Side-chain replacements in a nanobody against an HPr family protein

The target is an HPr family phosphocarrier protein from Evansella.

Target sequence: MKEKTIIIPEPGLHPEAVSNLVQLAGTYVSSLTISYHGKTVDLKSILGVLSLGIPAGTEIKIIADGEDETDALENIADYFNKQKSA

Starting nanobody, numbered sequentially along the chain: EVQLVESGGGLVQAGGSLRLSCAASGSISGIIAIGWYRQAPGKQRVVVASILSSGFIVYSNSVKGRFTISRDNAKNTVYLQMNSLKPEDTAVYYCWLRDALNRDYWGQGTQVTVSS

The predicted pose of the binder on its target:
């Protein structure tokens, strides 16, 4: 099990960004959860992630547990970094 | 119903190259992700490379810089160019597609064996 802290870039986790993130999470065999302000939801659940309402500039934690946990965390972090460039 | 037909696997020496192809056919309700997974003996089937509908491309860290995924949208075909192959790349490689209804489709798998 591994975890990674990510700062959410502008403009935040709007519905399109959540859809893309959930699609990415779904490629991994590892379990993936997102934690924000004491709430923890399945990163592979679009409704769960949307319910968090996470604004830009906030800190979140991603927890991965499984065979591809390291790849999952690194690629999710890279995804957020590329969002900053858009 | 979606059908995935794979080709291009085989036996190759370390340092060699192979190109896998996968043609998707049938009633496809849209594609949210398409790509390649592999399963080595005693391991789970894990993603090697995929193209998401957003255009984002995923690579396993172990294949970055060596493998290239590409897609021909007109033919619903996805390719995996595998260069600088290592014995650790030995696995059954599966073509994979996830449709707009979040349903997964898998090919039969093609064996890739890399000898030292």
């Amino acid at each position: 099990m591994k975890e990674k802290t990510i700062i959410i870039p502008e403009p935040g986790l709007h519905p399109e960004a959540v859809s893309n993130l959930v699609q990415l999470a779904g490629t991994y065999v590892s379990s993936l959860t997102i934690s924000y302000h004491g709430k923890t939801v399945d990163l592979k659940s679009i409704l769960g992630v949307l319910s968090l309402g996470i604004p830009a500039g906030t800190e979140i934690k991603i927890i991965a547990d499984g065979e591809d946990e390291t790849d999952a965390l690194e690629n999710i972090a890279d995804y957020f970094n590329k969002q900053k460039s858009a | 119903e979606v059908q995935l037909v794979e080709s291009g696997g085989g036996l190759v020496q370390a340092g060699g190259s192979l190109r896998l192809s996968c043609a998707a056919s049938g009633s496809i309700s849209g594609i949210i992700a398409i790509g390649w997974y592999r399963q080595a003996p005693g391991k789970q089937r894990v993603v090697v490379a995929s193209i998401l509908s957003s255009g984002f491309i995923v690579y396993s860290n172990s294949v970055k810089g060596r493998f290239t995924i590409s897609r021909d949208n007109a033919k619903n075909t996805v390719y995996l160019q595998m260069n600088s192959l290592k014995p650790e790349d030995t696995a059954v490689y599966y073509c994979w597609l996830r449709d707009a209804l979040n349903r997964d489709y898998w090919g039969q798998g093609t064996q890739v064996t890399v000898s030292s």

All structures and outcomes here reflect how a predictive model sees the interface, and none is a laboratory measurement.

The first variant carries S54->F in the binder's CDR2, and predicted affinity rises. The serine only grazes target N20 and Q23, whereas the phenylalanine packs against both and reaches target Y79. Binder I32 also meets target Q23, while binder K64 loses a hydrogen bond to target N75. The ring probably covers helical surface that serine leaves exposed. This variant becomes the parent sequence, the best design so far and the basis for further replacements.

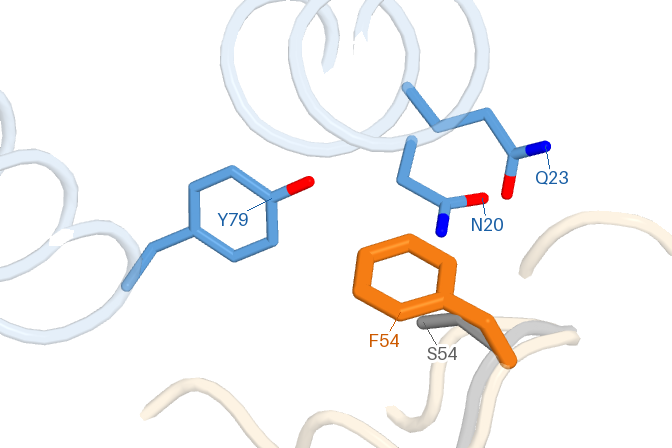
S54->F beside target N20, Q23 and Y79, with the old side chain in gray, the new one in orange and target residues in blue. These views use one predicted model apiece and draw its polar contacts as dashes; a bond that most other predictions lack is treated as absent in the text.

V58->S, also in CDR2, is predicted to be beneficial. Valine rests against target Y28, while serine lies against target N75 instead, and binder V47 gains contact with target T27. The smaller side chain may let the neighboring framework settle more closely. S58 joins the parent sequence.

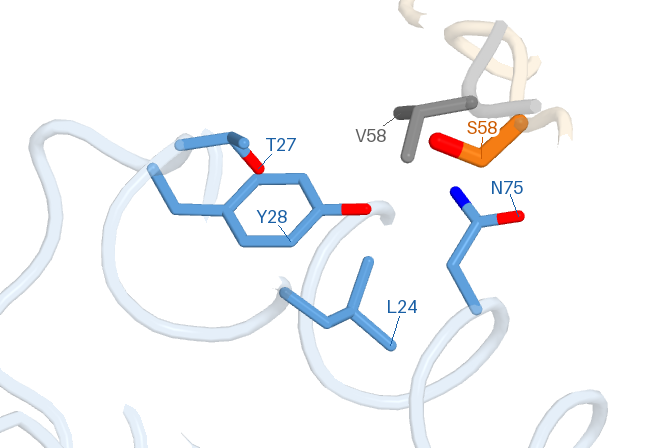
V58->S with target L24, T27, Y28 and N75.

S29->A in CDR1 is predicted to be neutral. Neither side chain has a lasting contact with the target, and the loss of a hydrogen bond between binder N61 and target D71 carries no evident cost. The parent sequence keeps S29.

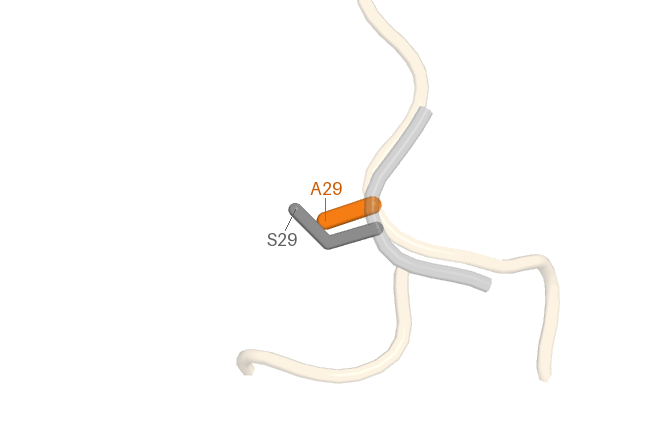
S29->A, with no target residue near enough to draw.

The pair A33->N/A100->P, in CDR1 and CDR3, is superior by the score. Binder A33 has no steady partner, but the longer, polar asparagine forms a hydrogen bond to target Q23, which in turn loses its contact with binder L52. Binder position 100 does not engage the target as either alanine or proline. The new bond is a plausible cause, although this variant alone cannot separate the two replacements. Both are carried forward.

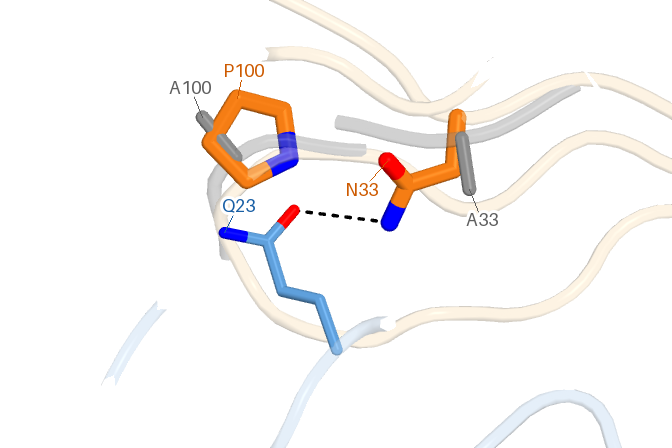
A33->N/A100->P with target Q23.

With S29->A/L101->F, predicted affinity stays about the same. These CDR1 and CDR3 positions lack persistent target contacts before and after, so the added aromatic ring apparently finds nothing to cover. Neither replacement is kept.

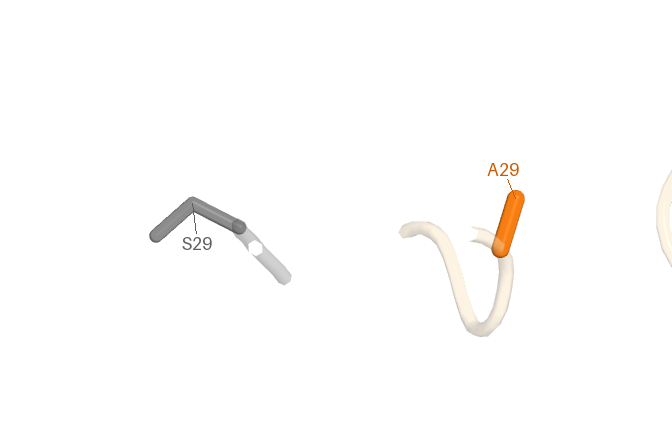
S29->A, with the earlier binder laid onto the new pose and no target residue within drawing range.

L52->D in CDR2 is predicted to be strongly deleterious. Leucine packs against target L24, and aspartate holds no steady contact at all. Its neighbors suffer too: binder N33 loses its hydrogen bond to target Q23, binder F54 leaves target Y79, and binder F56 leaves target L24. A carboxylate is costly to strip of water beside a nonpolar side chain, which may unsettle the whole patch. L52 stays.

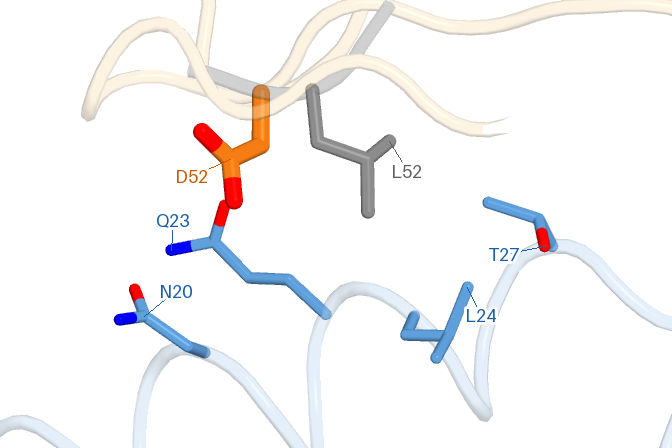
L52->D with target N20, Q23, L24 and T27.

On its own, L101->F is expected neither to help nor to hurt. Again, neither residue settles against the target. A hydrogen bond returns between binder K64 and target N75 without a discernible benefit, and the parent sequence is unchanged.

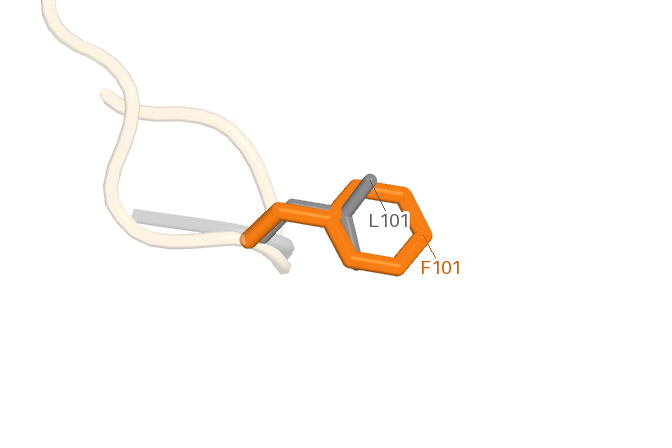
L101->F, with no target residue close enough to show.

When N33->A restores the original CDR1 residue, predicted affinity falls. Alanine cannot make the side-chain hydrogen bond to target Q23, and renewed contacts from binder L52 to target Q23 and from binder K64 to target N75 do not compensate. Because binder P100 is still present, this variant isolates position 33 and shows that the asparagine contributes in its own right. N33 is retained.

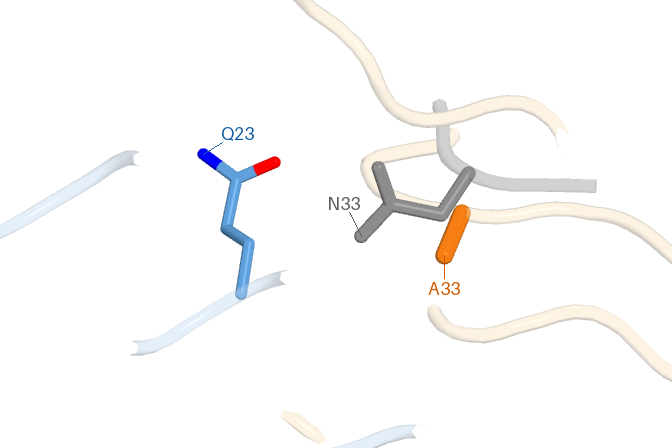
N33->A with target Q23.

F54->N is inferior by the score. The phenylalanine spans target N20, Q23 and Y79, but asparagine reaches only N20. Binder N33, L52 and S53 gain contacts with target Q23, while binder S58 parts from target N75 and binder S60 loses its hydrogen bond to target D71. A small amide seems unable to stand in for a ring that bridges to target Y79, and the parent sequence keeps F54.

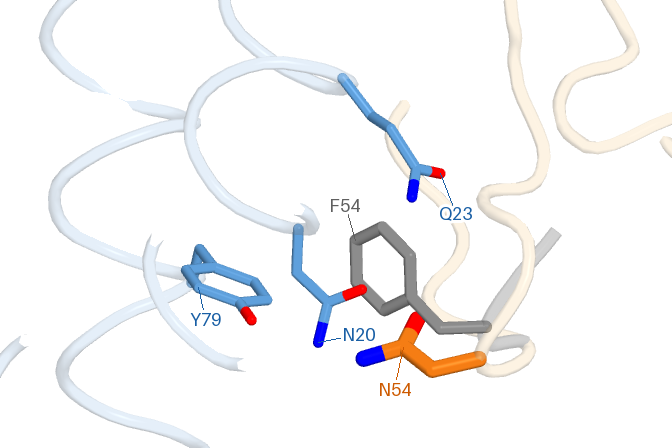
F54->N with target N20, Q23 and Y79.

The replacement L52->T is expected to hurt. Threonine gives up target L24 to lie against target N20 and Q23, forming a hydrogen bond to N20. Binder N33 shifts its hydrogen bond to the backbone of target Q23, and framework residues K43 and V46 lose contact with target E67 and D68, respectively. The new polar contacts apparently do not repay the lost hydrophobic one, and the variant is set aside.

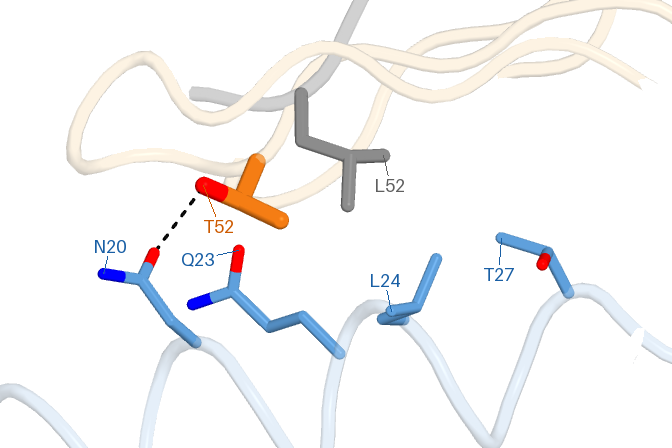
L52->T with target N20, Q23, L24 and T27.

For L52->K/F54->L, predicted affinity falls sharply. In the parent sequence these positions cover target L24, N20, Q23 and Y79, but the variant cannot be placed reliably on the target, so there are no new contacts to interpret. A charge beside target L24 and the removal of the aromatic ring could each contribute. Neither replacement is adopted.

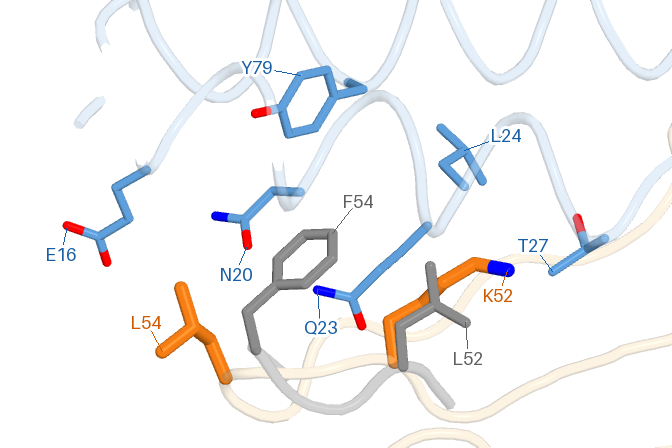
L52->K/F54->L laid onto the earlier design's pose, with target E16, N20, Q23, L24, T27 and Y79.

R98->P in CDR3 is far inferior by the score. In the parent sequence, arginine only brushes target G26. Proline packs against target T27, but binder V47 and W96 both lose their hold on that residue. Since proline restricts the backbone and lacks an amide hydrogen, a distorted CDR3 may matter more here than the loss of arginine's marginal contact. R98 remains.

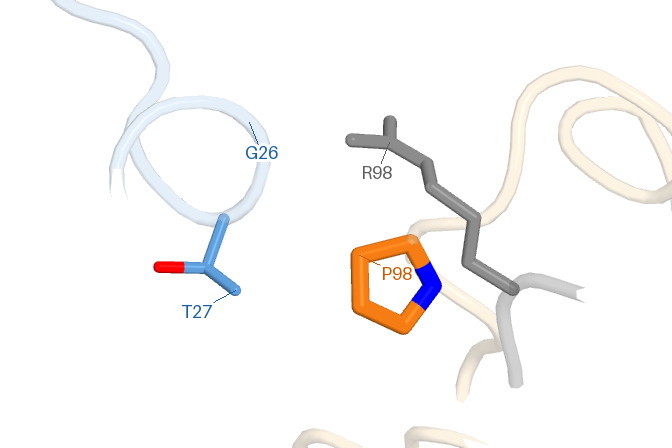
R98->P with target G26 and T27, the earlier binder laid onto the new pose.

F56->Y in CDR2 leaves predicted affinity essentially level. Both rings lie against target L24, Y79 and K82, so the added hydroxyl appears to be tolerated. Nearby, binder S58 exchanges packing for a hydrogen bond with target N75. With no clear gain, F56 stays in the parent sequence.

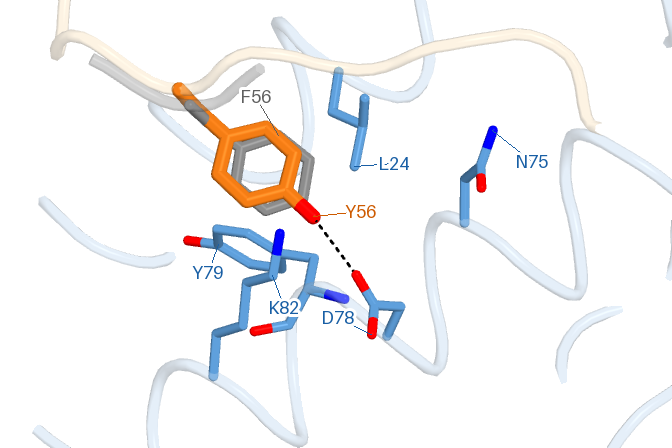
F56->Y with target L24, N75, D78, Y79 and K82.

F56->M is predicted to be neutral. Methionine keeps the contacts with target L24 and Y79 but not with target K82. This suggests that nonpolar coverage of L24 and Y79 is the main job of the position, and that a flexible side chain can do it about as well as a ring. The replacement is not carried forward.

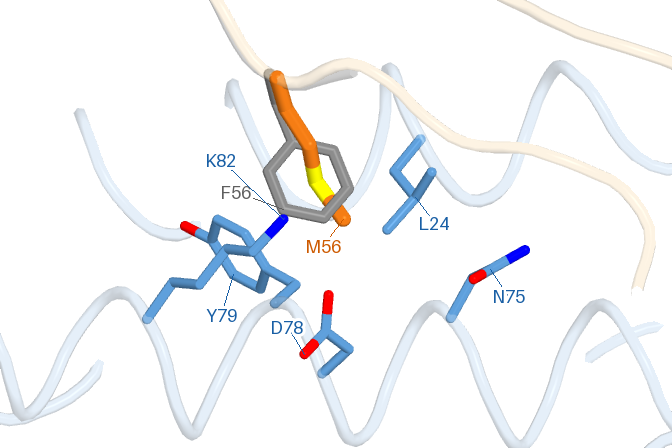
F56->M with target L24, N75, D78, Y79 and K82.

L52->N is expected to hurt greatly. Asparagine is close to leucine in size, yet it only skims target L24 and T27 where leucine packs against L24. The hydrogen bond from binder N33 to target Q23 disappears, as do contacts from binder V46 to target E67 and from binder S58 to target N75. Asparagine and threonine are uncharged, so the likely problem they share with aspartate is the loss of leucine's nonpolar surface. The parent sequence stands.

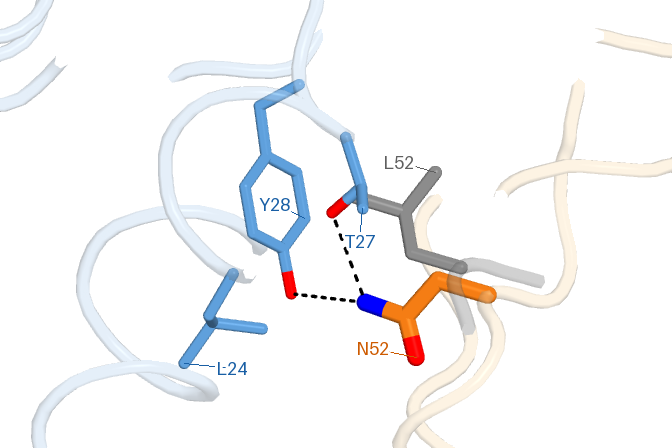
L52->N with target L24, T27 and Y28, the earlier binder laid onto the new pose.

The combination F54->T/F56->Y is predicted to be deleterious. Threonine retains target N20 but loses Q23 and Y79, and tyrosine retains target Y79 but loses L24 and K82. As with F54->N, binder S58 and S60 let go of target N75 and D71. Because F56->Y alone is neutral, the small residue at position 54 is the likelier cause. Neither replacement is kept.

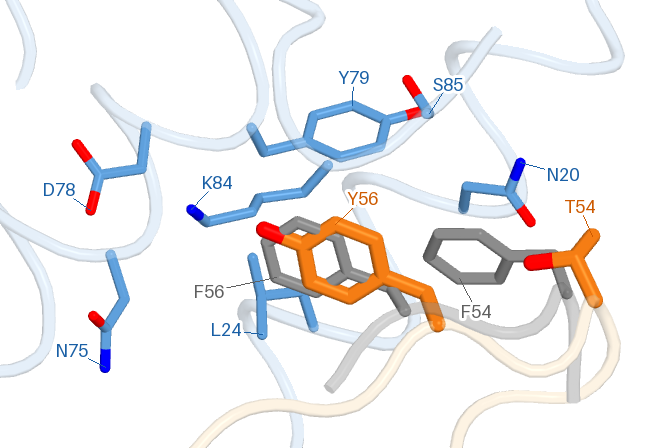
F54->T/F56->Y with target residues including N20, L24, N75 and Y79.

F54->W/F56->Y is comparable to the parent sequence by the score. Tryptophan covers target N20, Q23 and Y79, as phenylalanine does. Tyrosine keeps target L24, Y79 and K82 and adds a hydrogen bond to the Y79 backbone, while binder K64 gains a hydrogen bond to target N75 and a salt bridge to target D78. The preserved packing fits the outcome, though the contacts do not explain why the extra polar bonds bring no gain. The parent sequence is unchanged.

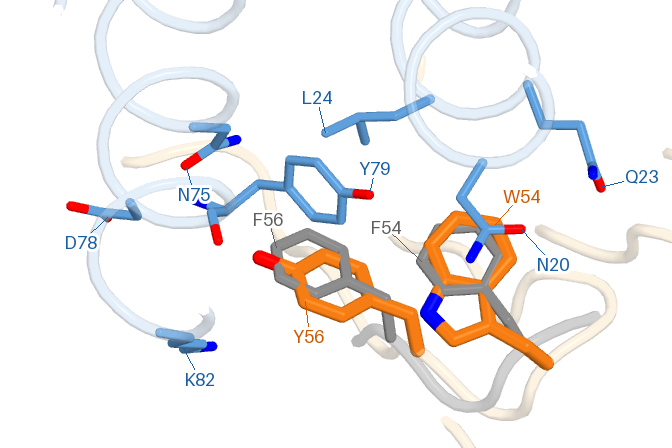
F54->W/F56->Y with target residues including N20, Q23, L24, Y79 and K82.

The best design overall carries A33->N/S54->F/V58->S/A100->P. It is far superior to the starting nanobody by the score, and its interface is predicted with confidence.

Final sequence: EVQLVESGGGLVQAGGSLRLSCAASGSISGIINIGWYRQAPGKQRVVVASILSFGFISYSNSVKGRFTISRDNAKNTVYLQMNSLKPEDTAVYYCWLRDPLNRDYWGQGTQVTVSS

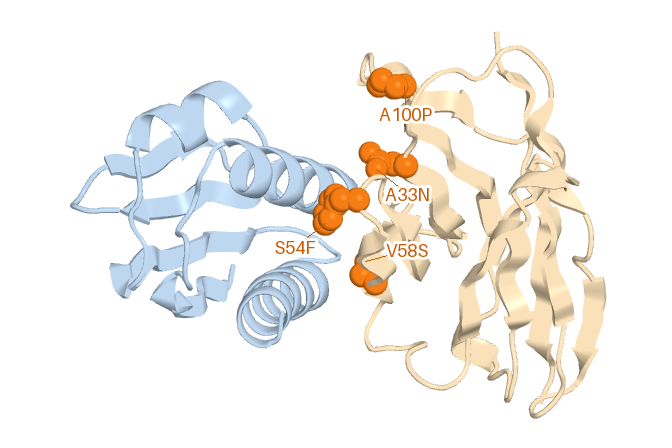
The final complex, with the target in pale blue, the binder in pale orange and the side chains that differ from the start as orange spheres.

Against this target, the predictions favor a hydrophobic CDR2 cluster on the helical surface around target L24 and Y79. Binder position 52 does best with leucine against target L24. Position 54 favors a large aromatic residue, phenylalanine or, at least alongside binder Y56, tryptophan, spanning target N20, Q23 and Y79. Position 56 accepts phenylalanine, tyrosine or methionine over target L24 and Y79. At the cluster's edges, the predictions favor asparagine at binder position 33, hydrogen bonded to target Q23, and serine over valine at position 58, beside target N75.

The rest of the modelled interface rests on residues that no variant tests. Binder Y37, V47 and W96 surround target T27, binder K43, Q44 and V46 meet the loop at target E67, and binder S53, Y59, S60 and N61 supply hydrogen bonds to target Q23, N75, D71 and E74. The replacements tried at binder positions 29 and 101 make no appreciable difference, and the contribution of binder P100 remains unresolved. The predictions argue against polar or charged residues at binder position 52, small polar residues at 54, and proline at 98.